A tyrosine sits near the end of a mostly hydrophobic helix in the target, the bacterial bacillithiol biosynthesis deacetylase BshB1. That helix and nearby residues form the site for a 63-residue minibinder.

Target sequence: MKKTDILAISPHPDDVEIGCSGFILKARKNGYESKIVVATNGQSGLYGDSELRKREAIESSRILTGEDPIFLDEIDGLIENNVKLRKKISNVIRMFKPSIVISPYIKDKHPDHIAISSAVRKAIFSARSNIKELESEMHDVPVHIEMIIDPLYSGFANIVLDVSDVWNEKEKVLSIHSSQRAVIDSYKNFEKILSYSFGLIHSEFFSIRKSILKDVNSFF

Starting binder: MPDLAKYIDSREKAKQSVKAFRLYAAGDKREEARQILERAFPDDKKAFDDHMEYLRETYGKNQ

Modelled complex:
């Protein structure tokens, strides 16, 4: 299985596209590859059906990364942070051996986002532990950042990423999720205003959980 | 869905809009949110009305 630089974990189709597609696009321009994991097919949403949302996620993942995403087949609206889910996530982390894991921020209104956020935090620990029940070799993820999908919670960000130079590409990727147009239009309105309040044109917002640094030069 | 960015001509107005969005979404401070928007757009009823439409459409179901 191919190693990746960035593993981005999305609760539903469109969450990665909203939260960190700019990060992924900027990283790819610098030669870094990404793999997208989607926990559900969005089967409980008010718009679109499971097959349509799965196709949208596949198409957007191909544009963002050049590859299909991995689906965890969790049930939309009923995601729980349990051992089964954490094992699935840990095994994916060990398979792709990413340098960076991007997952949802813990403060969110959507219970699935909270469940995935907390499950990924624990799965990163399990991925680096000597647990015989997990597949593949242990992997210690050196960087864990959390994407703030809902701009209401952007005040908790400790990373603000300028994505203005890739916004046109991000917007194209967002438009693939046509079944979610109302949610995406609402996000775009808030994002524009929020970015302007930072003196930027377009932004993505993150909270860094962990960074293993080999040298202090990264600060300078 | 109205395009709110066209009404934002300063960082201060952008900050006030974000503050109002957060208060409205909380559910128990919607009058405070309305007052912030009214003060931010005092002579632009269209800006105020469009901001309120956005908030109702986006967060009104959390009542």
């Amino acid at each position: 299985m191919k190693k990746t630089d960035i593993l981005a974990i999305s609760p539903h189709p469109d969450d990665v596209e909203i939260g960190c597609s700019g990060f992924i696009l900027k990283a790819r321009k610098n030669g870094y590859e990404s793999k997208i994991v989607v926990a559900t097919n969005g089967q409980s949403g008010l718009y679109g059906d499971s097959e349509l949302r799965k196709r949208e996620a596949i198409e957007s993942s191909r544009i963002l990364t050049g590859e299909d995403p991995i689906f965890l087949d969790e049930i939309d609206g009923l995601i729980e942070n349990n051992v089964k889910l954490r094992k699935k996530i840990s095994n994916v982390i060990r398979m792709f051996k990413p340098s960076i894991v991007i997952s949802p921020y813990i403060k969110d209104k959507h219970p699935d986002h909270i469940a995935i956020s907390s499950a990924v935090r624990k799965a990163i620990f399990s991925a680096r532990s000597n647990i015989k029940e997990l597949e593949s070799e242990m992997h210690d993820v050196p960087v864990h950042i959390e994407m703030i999908i809902d701009p209401l919670y952007s005040g908790f960000a400790n990373i603000v990423l300028d994505v203005s130079d890739v916004w046109n590409e991000k917007e194209k990727v967002l438009s693939i999720h046509s079944s979610q147009r109302a949610v995406i239009d609402s996000y775009k309105n808030f994002e524009k205003i929020l970015s302007y309040s930072f003196g930027l044109i377009h932004s993505e917002f993150f909270s860094i959980r962990k960074s293993i640094l080999k040298d202090v030069n990264s600060f300078f | 869905m109205p395009d709110l960015a066209k009404y934002i001509d300063s960082r201060e107005k952008a900050k006030q809009s974000v503050k109002a969005f957060r208060l409205y979404a909380a559910g128990d401070k919607r009058e405070e949110a309305r007052q912030i928007l009214e003060r931010a757009f005092p002579d632009d009823k269209k800006a105020f009305d469009d901001h309120m439409e956005y908030l109702r459409e986006t967060y009104g179901k959390n009542q």

All structures and binding outcomes here come from computation, not measurement. Residues numbered above 150, including that tyrosine, Y196, are the target's; the rest are the binder's. Each candidate is built on the parent, the best design so far.

The first candidate combines D to E at position 9, R to V at position 11 and Y to H at position 54. D9, in the opening loop, grazes Y196. R11, in helix 1, lies against Y196, F198 and G199 and hydrogen-bonds to the S197 backbone. Y54, in helix 3, hydrogen-bonds to S186 and rests against N189. For this binder, the trio is predicted to hinder binding greatly. No reliable pose emerges. Shortening two contact residues may be responsible, but the effects cannot be separated.

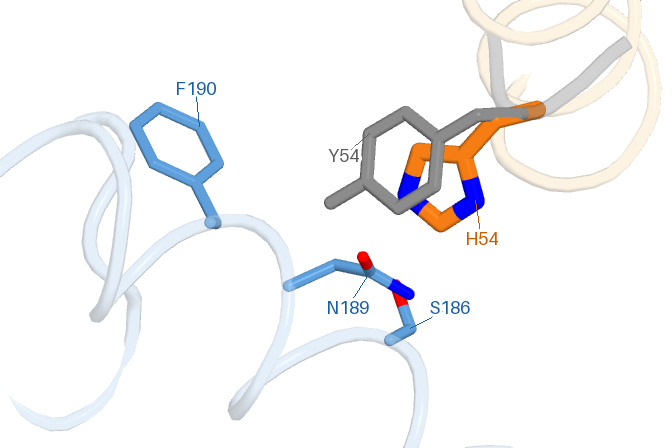
Y to H at position 54, overlaid on the parent's pose near S186, N189 and F190, with the old side chain gray, the new one orange and target residues blue. Only one of the repeated predictions is pictured each time, with dashes for its possible hydrogen bonds; some don't hold up in repeat predictions, and the text doesn't count them.

Next is M to E at position 1, where the methionine only brushes S186 and N189. The predicted outcome is a large loss of affinity. The complex cannot be modelled with confidence, which such faint contacts do not explain.

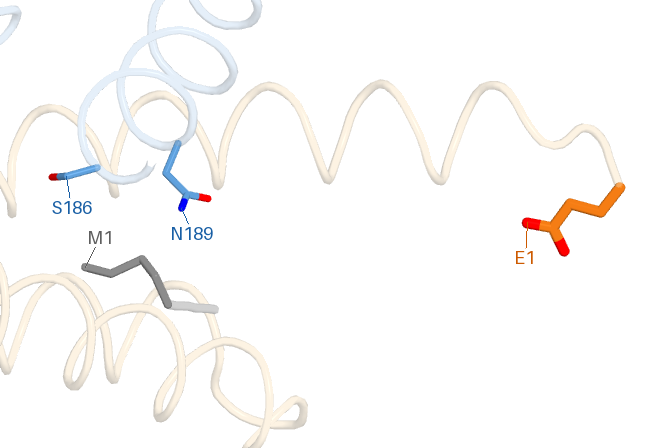
M to E at position 1, overlaid on the parent's pose near S186 and N189.

K to Q at position 13 changes a helix 1 residue with no lasting target contact. Versus the parent, it is predicted to bind better, and it becomes the new parent. Glutamine makes no lasting contact either, so any benefit is presumably indirect.

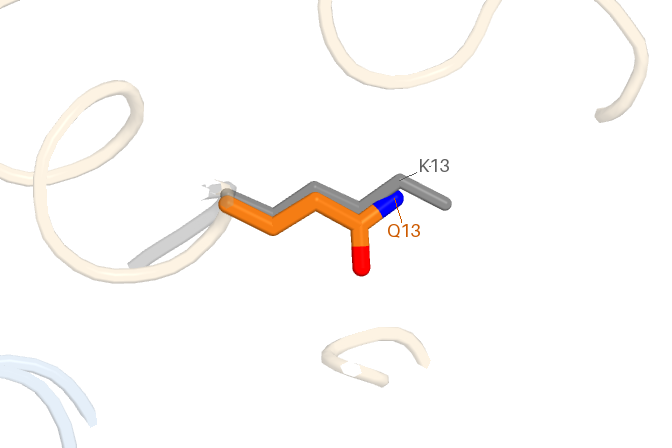
K to Q at position 13, with no target residue close enough to draw.

D to T at position 3 replaces a loop aspartate that forms a salt bridge with K192. In the model, this seems to hurt binding. T3 only skims N189, while R11 gains contact with S197. A neutral hydroxyl probably cannot replace the charge pairing.

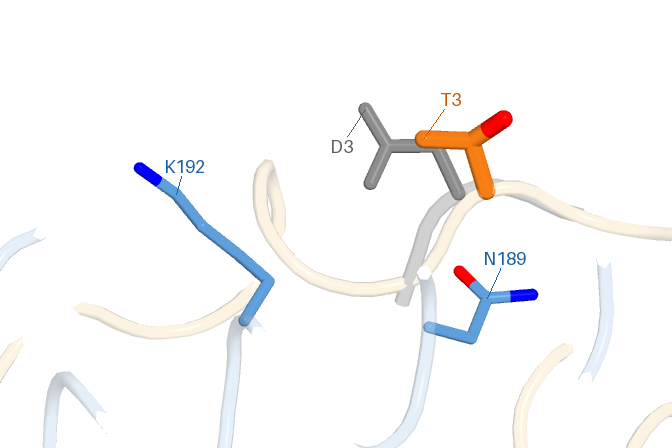
D to T at position 3, with N189 and K192.

L to F at position 4 alters a loop residue that nestles against N189 and I193 and makes a backbone hydrogen bond with N189. If it were made, binding would be expected to be severely compromised. There is no dependable pose; a rigid ring may not fit where leucine does.

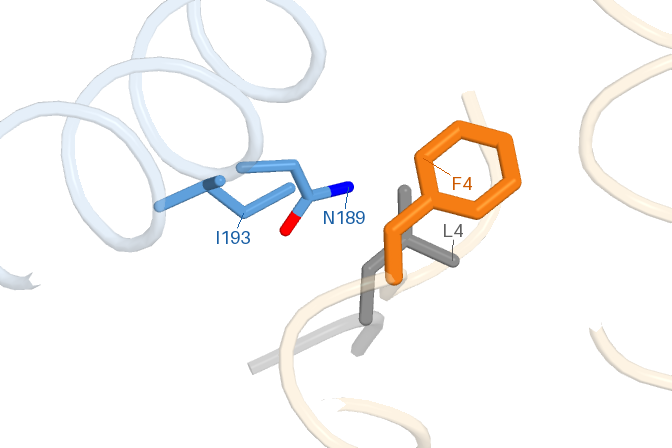
L to F at position 4, with N189 and I193.

V to Y at position 18 changes the helix 1 residue seated on F190, I193 and L194. Introduce it and what you get is a steep predicted decline in binding. The binder's placement becomes uncertain. Tyrosine is probably too bulky and polar for this hydrophobic patch.

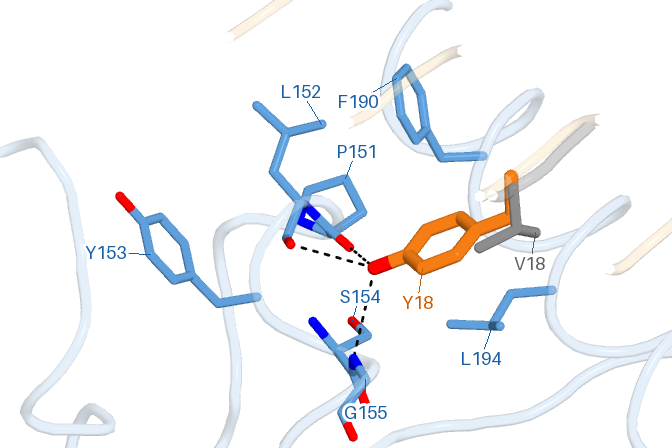
V to Y at position 18, with target residues including L152, F190 and L194.

D to S at position 3 again replaces the partner of K192. For this binder, it is predicted to hinder binding badly. No trustworthy pose results. The lost charge fits both serine and threonine, though it does not explain why serine fares worse.

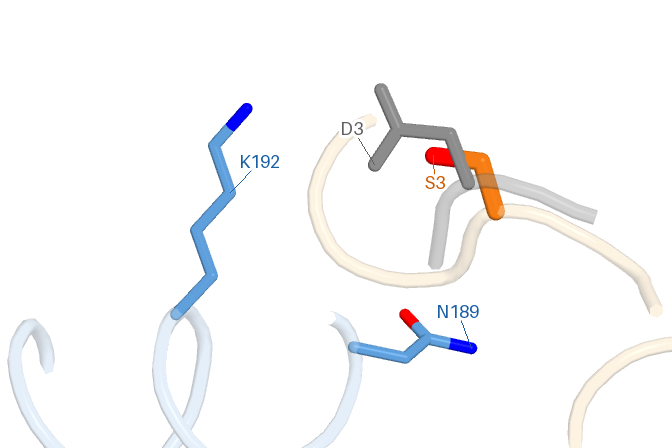
D to S at position 3, with N189 and K192.

A to L at position 14 enlarges a helix 1 residue lying against Y196 and S197. The prediction is a major loss of affinity. The pose is unresolved. Alanine probably lets the helices approach more closely than leucine can.

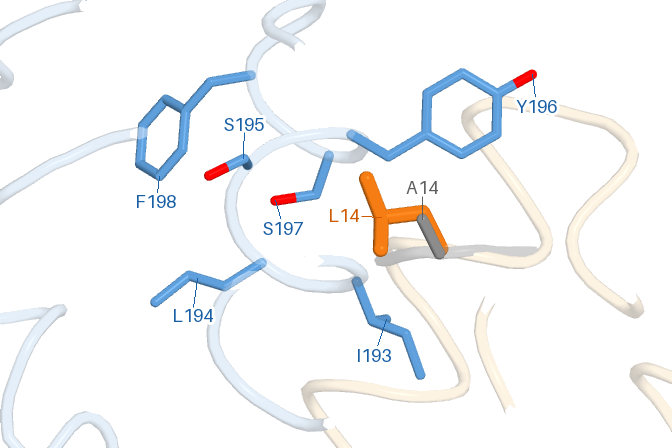
A to L at position 14, overlaid on the parent's pose near I193, Y196 and S197.

The next candidate carries I to A at position 8, V to A at position 18 and F to L at position 21. Loop residue I8 touches Y196, while V18 and F21 in helix 1 share F190 and I193, with V18 also reaching L194. Versus the parent, it is predicted to bind far worse. No credible pose remains. All three side chains shrink, plausibly burying too little hydrophobic surface, but none is tested alone.

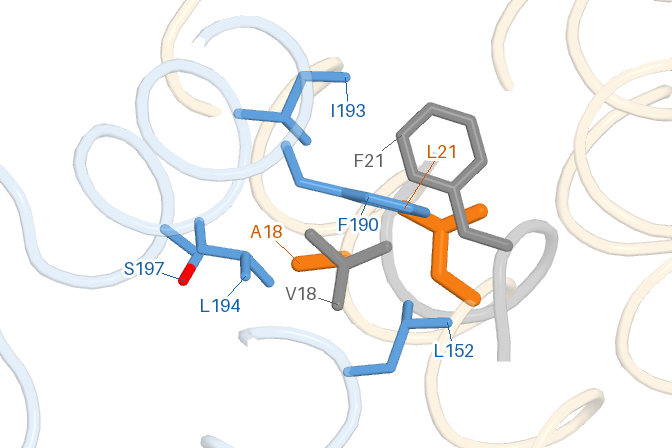
V to A at position 18 and F to L at position 21, with target residues including F190, I193 and L194.

D to N at position 3 comes with A to V at position 14 and K to F at position 15. D3 pairs with K192, A14 meets Y196 and S197, and K15 leans on S197. Computationally, the set seems to hurt binding severely. The model settles on no firm pose. Lost charge at 3 and added bulk at 14 echo earlier single mutations; the part played by F15 is unknown.

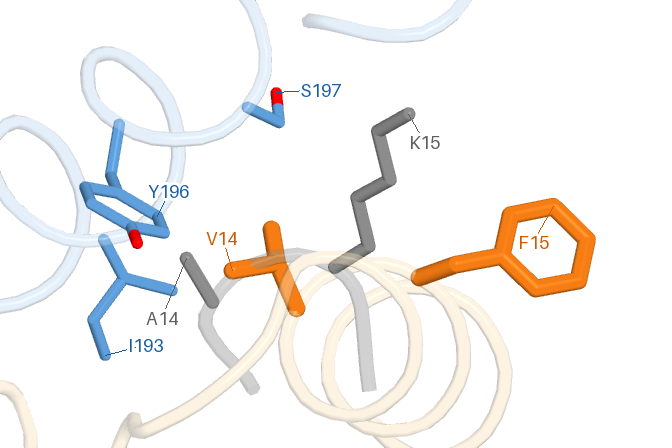
A to V at position 14 and K to F at position 15, with I193, Y196 and S197.

S to A at position 17 changes a helix 1 residue that just reaches I193. If it were made, binding would probably be improved, according to the model, and this becomes the parent. A17 touches I193 just as lightly. Alanine favors helices and has no hydroxyl to bury, either of which might help.

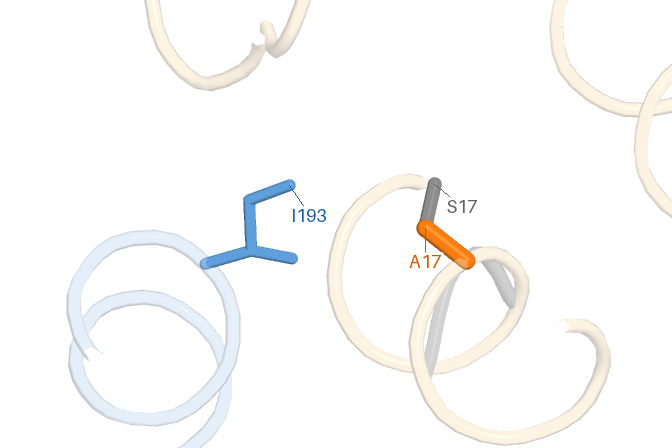
S to A at position 17, with I193.

D to N at position 3, L to R at position 4 and I to E at position 8 together alter the loop's contacts with K192, with N189 and I193, and with Y196, respectively. Introduce them and the result is a sharp predicted decline in binding. No convincing pose is found. Losing the salt bridge while charging two hydrophobic positions may loosen the loop, though no single cause is isolated.

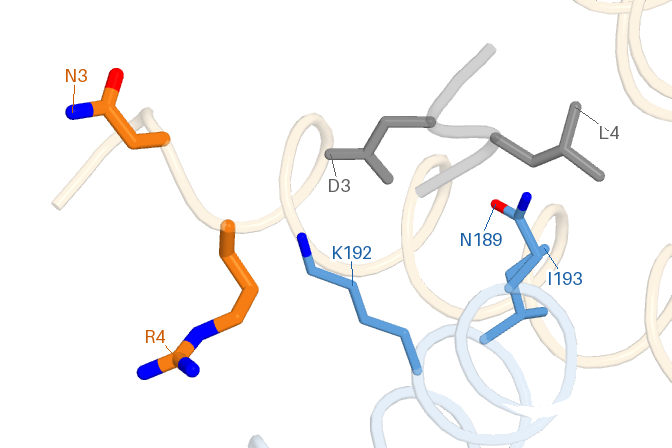
L to R at position 4 and D to N at position 3, overlaid on the parent's pose near N189, K192 and I193.

R to I at position 11 replaces the arginine that spans Y196, F198 and G199 and hydrogen-bonds to the S197 backbone. For this binder, it is predicted to hinder binding heavily. The pose is undetermined. Isoleucine, like the valine tried earlier, lacks arginine's reach and polar tip, which may be why.

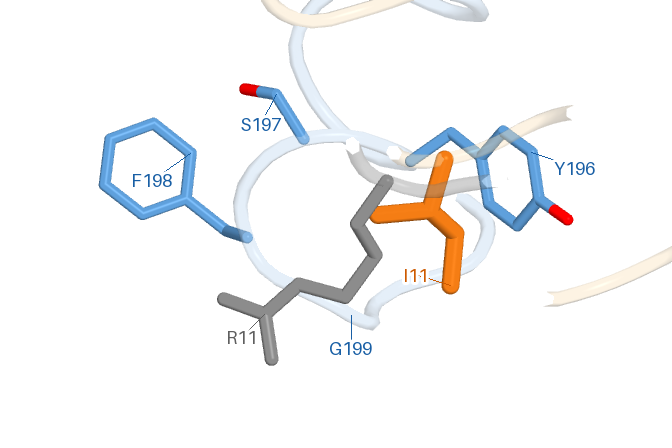
R to I at position 11, overlaid on the parent's pose near Y196, S197, F198 and G199.

Another candidate joins K to E at position 6, A to V at position 40 and H to F at position 51. K6 in the loop and A40 in helix 2 have no stable target contact; H51 in helix 3 grazes I193. The predicted outcome is a gain of affinity, and all three are carried forward. F51 now sits against I193, D9 gains a backbone hydrogen bond with Y196, and E6 and V40 still make no stable contact. A nonpolar ring should suit I193, but the credit belongs to the set.

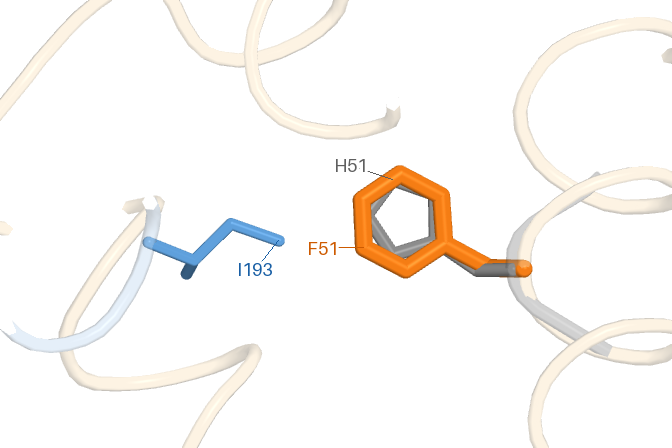
H to F at position 51, with I193.

A to Q at position 5, D to G at position 9 and R to Y at position 22 follow. A5, in the loop, touches K192, D9 has its bond to Y196, and R22 in helix 1 hydrogen-bonds to S154 and the L152 backbone. Versus the parent, this candidate is predicted to bind worse. Q5 extends to I193 and Y196, while G9 only brushes Y196. Y22 keeps a bond to S154 and rests on L152 and F190, but loses the L152 backbone bond. The lost hydrogen bonds, or glycine's flexibility, may outweigh the added packing.

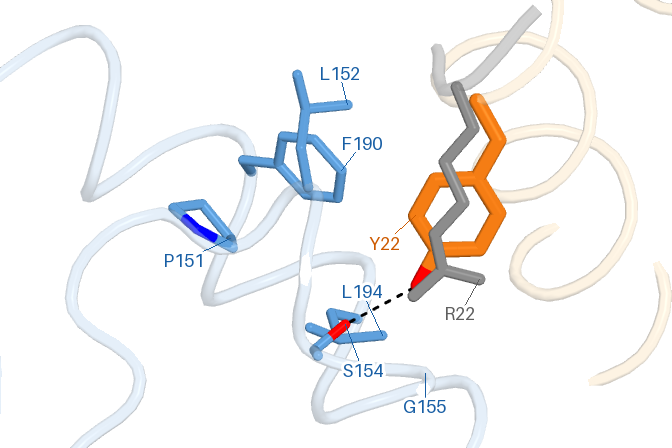
R to Y at position 22, with target residues including L152, S154 and F190.

M to F at position 1 is combined with L to E at position 4 and R to V at position 11. M1 skims N189, L4 holds N189 and I193, and R11 covers Y196, F198 and G199. In the model, the combination seems to hurt binding greatly. No reliable pose appears. Every mutation tried at these positions accompanies a predicted loss, so any could contribute.

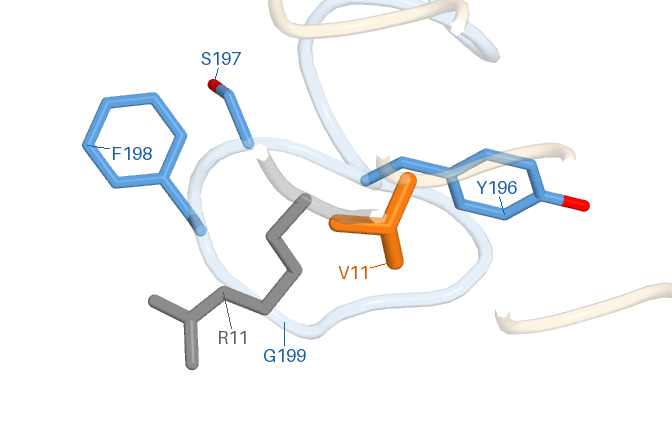
R to V at position 11, with Y196, S197, F198 and G199.

The best design overall carries E6, Q13, A17, V40 and F51. It is predicted to bind far better than the start, with a confidently modelled interface.

Final binder: MPDLAEYIDSREQAKQAVKAFRLYAAGDKREEARQILERVFPDDKKAFDDFMEYLRETYGKNQ

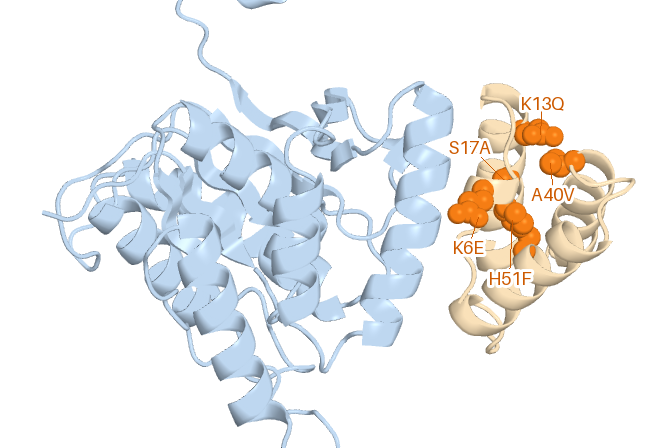
The final complex, target pale blue and binder pale orange, with side chains that differ from the start as orange spheres.

The predictions favor hydrophobic cover for the target's F190, I193 and L194, supplied by the binder's L4, V18 and F21, with F51 and A17 alongside I193. Around Y196 and S197, they favor a long arginine at 11 and a small alanine at 14, with I8 against the tyrosine. Polar partners surround this center: D3 for K192, R22 for S154 and the L152 backbone, and Y54 and T58 for S186. Of these, only D3 is tested alone.

The predictions argue against removing the charge at 3, putting aromatic rings at 4 or 18, enlarging 14, shortening 11 or making position 1 acidic. The predicted gains come from positions that initially touch the target little or not at all, with the main contact residues left in place.